The target is an OmpR/PhoB-type domain from a Micromonosporaceae protein, a fold best known for binding DNA in bacterial regulators. The site combines a helical face, a nearby loop and a strand at the C-terminal end. The binder is a 118-residue nanobody, numbered sequentially along its chain rather than by an antibody scheme. All structures and binding effects described here come from evaluating computer models, and none is measured.

The target sequence is MSLGGQSVDLTRLEFDLLVFLAENPRRVFTRLQLLGAVWGYDHAVARTVDVHVRRLRAKIGDGVPLVTTVYGVGYRLADDAPVRLVDG

The starting nanobody is QVQLQESGGGLVQAGGSLRLSCAASGYTSSINQMGWYRQAPGKEREFVAAISSSGSTPYADSVKGRFTISRDNAKNTVYLQMNSLKPEDTAVYYCAALARGSEWIIYWGQGTQVTVSS

In the starting model, the binder's CDR3 runs alongside the target strand, with W104, I106 and framework W108 making backbone hydrogen bonds to the target stretch from P82 to G88. CDR1 and CDR2 meet the target loop around V8, D9 and L10, while framework Y37, R45 and F47 face the helix bearing target R12, F15, D16 and E23. Each mutant is built from, and compared with, the baseline, meaning the best design so far.

The first mutation is S to N at position 56, in CDR2, and the predicted outcome for binding is essentially no change. Serine has no steady contact here, and the longer asparagine only grazes target D9. The position seems too peripheral for this polar exchange to matter, and the baseline keeps S56.

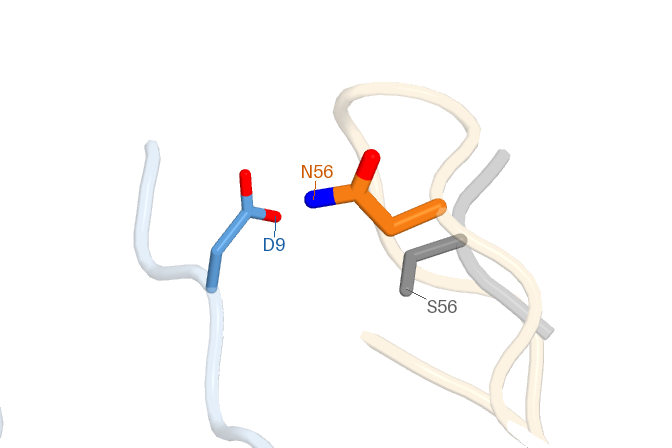
S to N at position 56 near target D9, with the old side chain in gray, the new one in orange and target residues in blue. Each close-up shows one of several predicted models, with close polar atoms joined by dashes; a bond that most other predictions lack is treated as absent in the text.

The mutation R to N at position 100, in CDR3, is flagged for a possible loss of predicted affinity. Arginine rests against target Q6, whereas the mutant cannot be placed on the target with confidence. Asparagine is shorter and uncharged, but without a reliable structure the cause remains open. R100 stays.

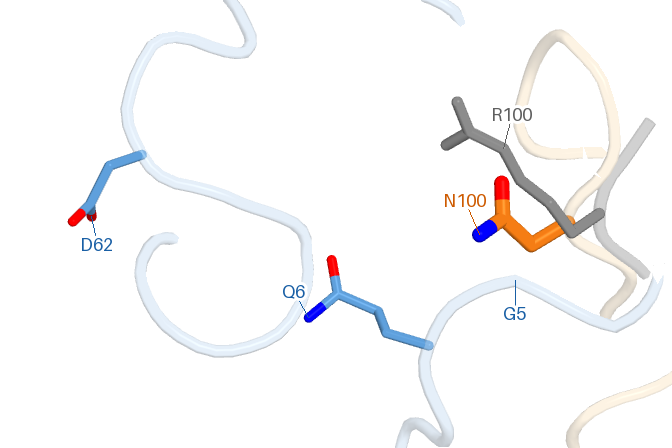
R to N at position 100, with target G5, Q6 and D62.

Changing S to H at position 52, in CDR2, appears to improve predicted binding greatly. Serine hydrogen-bonds to target D9; histidine instead lays its ring against D9 and hydrogen-bonds to the backbone of target L10. Elsewhere, binder I106 gains contact with target F15, binder Y37 shifts its packing from target V19 to D16, and binder P58 leaves target R12. The benefit may therefore owe as much to a resettled interface as to the ring itself. This mutant becomes the baseline.

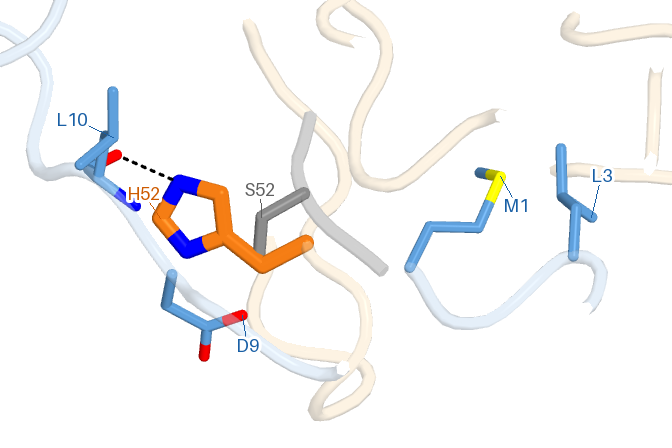
S to H at position 52, with target M1, L3, D9 and L10.

With Q to Y at position 33, in CDR1, predicted affinity goes up. Glutamine touches target L10 and hydrogen-bonds to its backbone, while tyrosine lies against R12 and F15 on the target helix. A broad aromatic ring plausibly suits both the flat face of phenylalanine and the long arginine side chain. Binder H52 moves over to target T11 and the R12 backbone, and binder S54 loses its hydrogen bond to target D9. Y33 joins the baseline.

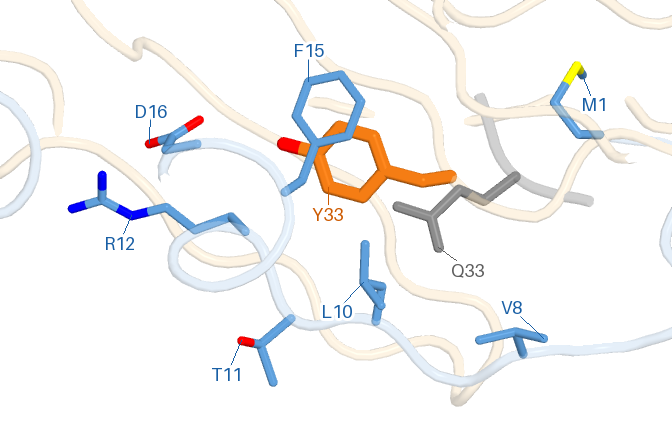
Q to Y at position 33, with target M1, V8, L10, T11, R12, F15 and D16.

Combining N to K at position 32, L to M at position 98 and I to V at position 105 is predicted to destabilize the complex severely. In the baseline, N32 of CDR1 hydrogen-bonds to the backbone of target V8, and in CDR3, L98 touches target F15 and I105 lies across target R84 and V86. The mutant has no dependable bound structure, so the loss cannot be assigned to any one mutation. None is kept.

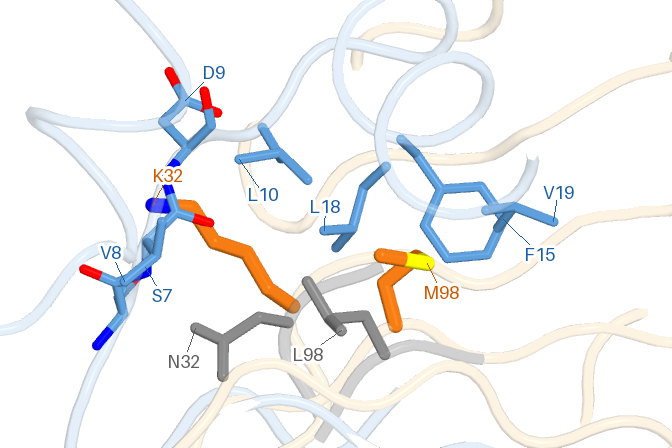
L to M at position 98 and N to K at position 32, overlaid on the baseline pose, with target S7 to L10, F15, L18 and V19.

The next mutant carries S to F at position 29, N to D at position 32 and I to E at position 106, and the predicted outcome is a steep decline. Binder S29 only skims target L3, and N32 sits against target V8, but I106 nestles among target F15, L18, V19, V83 and L85. Burying a carboxylate among such hydrocarbon groups is usually costly, which makes E106 a reasonable suspect. With three mutations and no trustworthy placement, that is only an inference. The baseline stands.

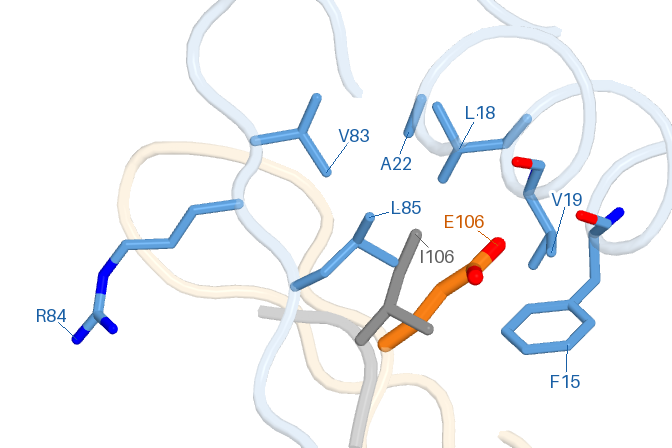
I to E at position 106, overlaid on the baseline pose, with target F15, L18, V19, A22 and V83 to L85.

Together, H to F at position 52, S to Y at position 53 and R to G at position 100 point to a large loss of predicted affinity. Phenylalanine cannot supply the hydrogen bond from H52 to the target R12 backbone, and glycine cannot form the salt bridge that R100 now makes with target D62. Tyrosine adds bulk where S53 brushes target V8 and D9. The bound arrangement is uncertain, these effects cannot be separated, and the mutant is discarded.

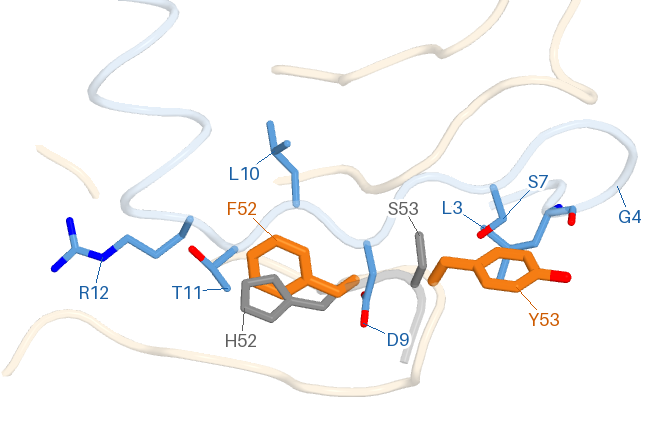
H to F at position 52 and S to Y at position 53, overlaid on the baseline pose, with target L3, G4, S7 and D9 to R12.

Changing Y to G at position 107, in CDR3, appears to impair predicted binding severely. Tyrosine covers target V86 and sits between two binder residues whose backbones pair with the target. Glycine removes that cover and may also loosen the paired segment, although no convincing complex emerges to show this. Y107 is retained.

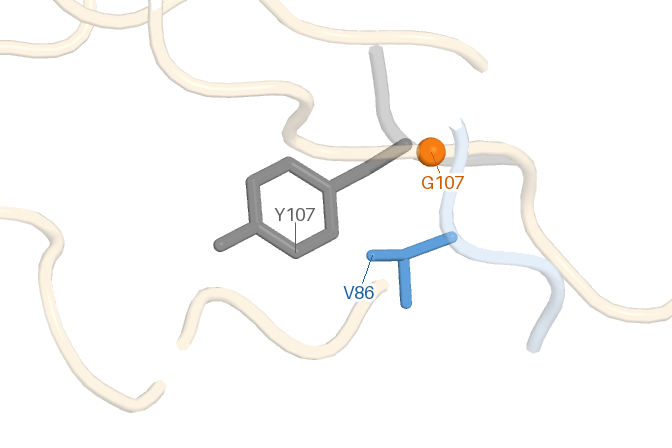
Y to G at position 107, overlaid on the baseline pose, with target V86.

With H to S at position 52, S to N at position 53 and R to T at position 100, predicted affinity rises. The restored S52 and its neighbor S54 both hydrogen-bond to target D9, while N53 only lightly meets target S7, V8 and D9. T100 gives up the salt bridge to target D62 and settles its methyl-bearing side chain against target V8. Binder W104 gains target L10 and L18, though it loses target V83 and a hydrogen bond to the target I60 backbone. Credit belongs to the set, but evidently neither H52 nor R100 is indispensable. All three mutations enter the baseline.

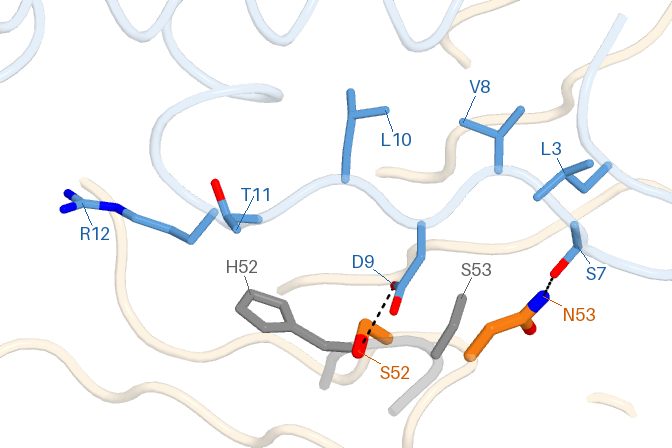
S to N at position 53 and H to S at position 52, with target L3 and S7 to R12.

A CDR3 mutant with L to M at position 98, T to F at position 100 and I to V at position 105 is predicted to destabilize the complex. M98 reaches target L18 in addition to L10 and F15, and F100 reaches target L10 in addition to V8. The shorter V105 keeps target R84 but lets go of V86. That gap or crowding by the phenyl ring could be responsible; in either case, touching more residues does not guarantee a better fit. The baseline is unchanged.

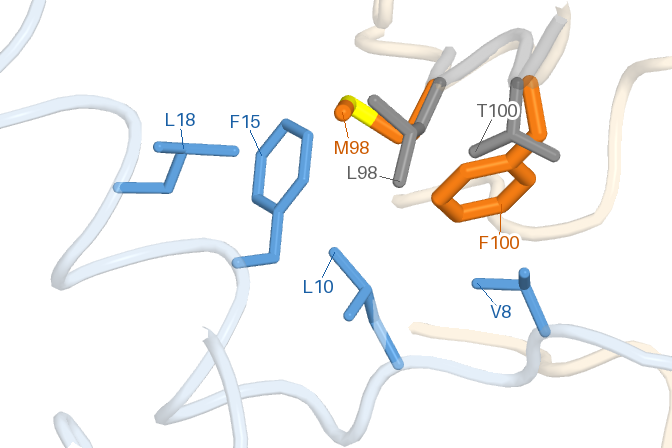
L to M at position 98 and T to F at position 100, with target V8, L10, F15 and L18.

A single mutation, I to W at position 106, gives a sharp decline in predicted binding. Isoleucine fits among target F15, L18, V19 and L85 while its backbone pairs with target R84 and V86. Tryptophan is also hydrophobic, but its rigid double ring probably has the wrong size and shape for this space. The model offers no reliable placement for the mutant, and I106 stays.

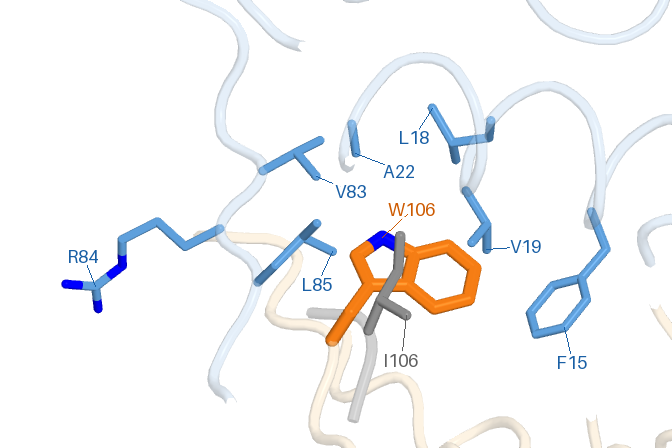
I to W at position 106, with target F15, L18, V19, A22 and V83 to L85.

The mutation S to R at position 52 registers as probably neutral for predicted affinity. Arginine replaces the hydrogen bond to target D9 with a salt bridge, bonds to the target L10 backbone and touches target T11. Binder N53 and S54 also gain hydrogen bonds to the target loop. However, the new positive charge lies close to target K59, and repulsion, along with the cost of ordering a long side chain, may cancel the gains. The baseline keeps S52.

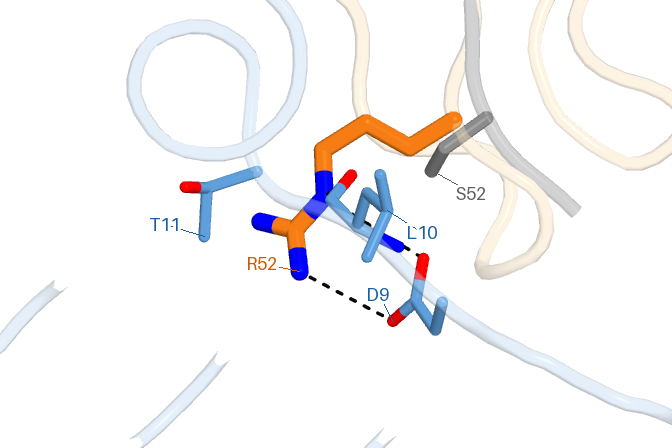
S to R at position 52, with target D9, L10 and T11.

Changing Y to A at position 107 appears to weaken predicted binding greatly. As with glycine, the contact of tyrosine with target V86 gives way to an unresolved complex. Alanine is much less flexible than glycine, so backbone freedom alone is an unlikely explanation. The large side chain itself seems to matter, whether by covering V86 or by supporting CDR3, and Y107 remains.

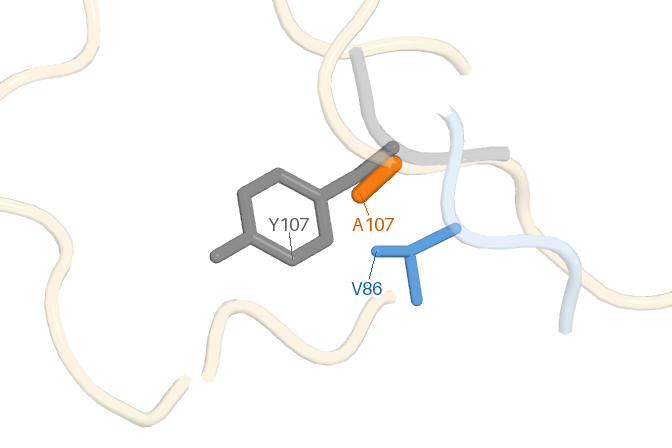
Y to A at position 107, overlaid on the baseline pose, with target V86.

With Y to K at position 33, W to F at position 104 and I to V at position 106, predicted affinity falls steeply. Lysine puts a positive charge where Y33 meets target R12 and F15. Phenylalanine shrinks the ring that spans target V8, L10, L18, K59 and I60, and valine trims the side chain beside target V19 and L85. Any of these could hurt, and the model is too uncertain to distinguish them. None is carried forward.

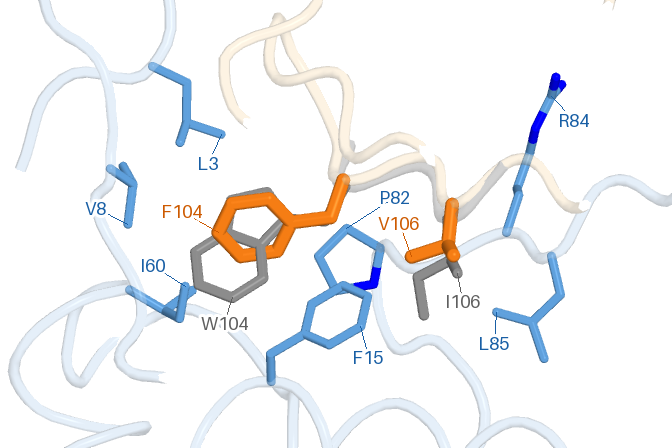
W to F at position 104 and I to V at position 106, with target L3, V8, F15, I60, P82, R84 and L85.

The combination of N to R at position 53, W to Y at position 104 and I to T at position 105 is computed to make the complex less stable. R53 hydrogen-bonds to target S7 and leans on D9, and T105 still meets target R84 and V86. Y104 preserves the backbone pairing and touches target I60 and P82, but no longer reaches target V8, L10, L18 or K59. Lost burial at position 104 is a plausible cause, though it is not tested alone. The baseline holds.

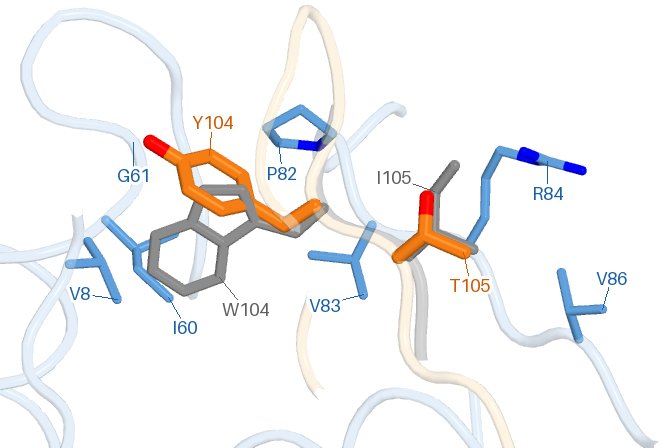
W to Y at position 104 and I to T at position 105, with target V8, I60, G61, P82 to R84 and V86.

Another mutation, Y to V at position 33, brings a large decline in predicted binding. Valine falls short of target R12 and F15 and only brushes target L10. Binder A96 and I106 lose contact with target F15 too, although binder W108 gains target V19. Since tyrosine also outperforms glutamine here, the position seems to reward a ring that reaches the helix more than hydrophobicity as such. Y33 is kept.

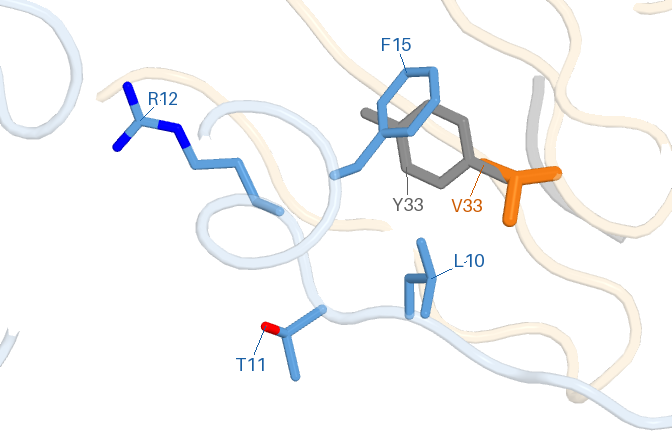
Y to V at position 33, with target L10, T11, R12 and F15.

The mutation I to M at position 106 signals a major loss of predicted affinity. Methionine is nonpolar and close to isoleucine in volume, yet the mutant yields no credible bound structure. Isoleucine is compact and branches near the backbone, which favors strand geometry and may suit the space among target F15, L18, V19 and L85. That reading also fits the tryptophan result. I106 stays.

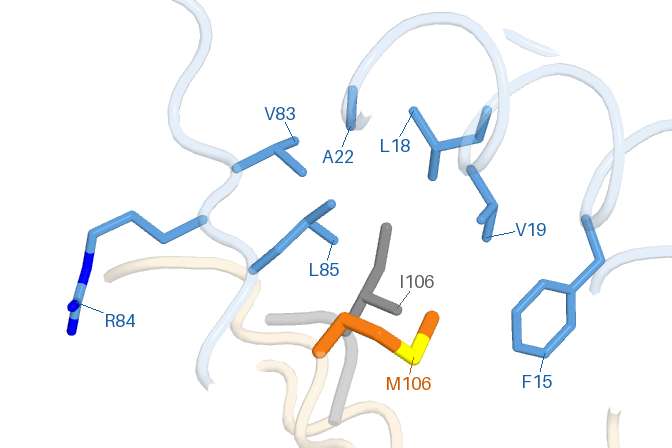
I to M at position 106, with target F15, L18, V19, A22 and V83 to L85.

The best design overall differs from the start by Q to Y at position 33, S to N at position 53 and R to T at position 100. It is predicted to bind far better than the starting nanobody, with a confidently modelled interface.

Its sequence is QVQLQESGGGLVQAGGSLRLSCAASGYTSSINYMGWYRQAPGKEREFVAAISNSGSTPYADSVKGRFTISRDNAKNTVYLQMNSLKPEDTAVYYCAALATGSEWIIYWGQGTQVTVSS

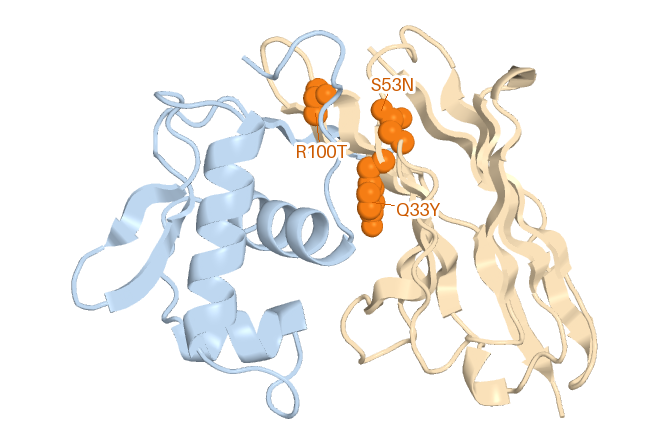
The whole final complex, with the target in pale blue, the binder in pale orange and the side chains that differ from the start as orange spheres.

For this target, the predictions favor a binder whose CDR3 pairs with the backbone from target P82 to G88 and supplies well-fitted hydrophobic side chains. They favor isoleucine at binder position 106, among target F15, L18, V19 and L85, and tyrosine at binder position 107, over target V86. Tyrosine at binder position 33 is the preferred partner for target R12 and F15. Tryptophan at 104 and isoleucine at 105 also look worth keeping, although their replacements are tested only in combination.

Around this core, the best model uses small polar residues at binder positions 52 and 54 for target D9, and N32 and T100 for target V8. Binder Y37, R45 and E103 provide polar partners for target D16, E23 and R84, respectively, but their importance is untested. The predictions argue against shrinking binder positions 33 or 107, against a bulkier or unbranched side chain at 106 and, less directly, against a charge there. They also give little reason to add a salt bridge to target D9 when it brings a positive charge close to target K59.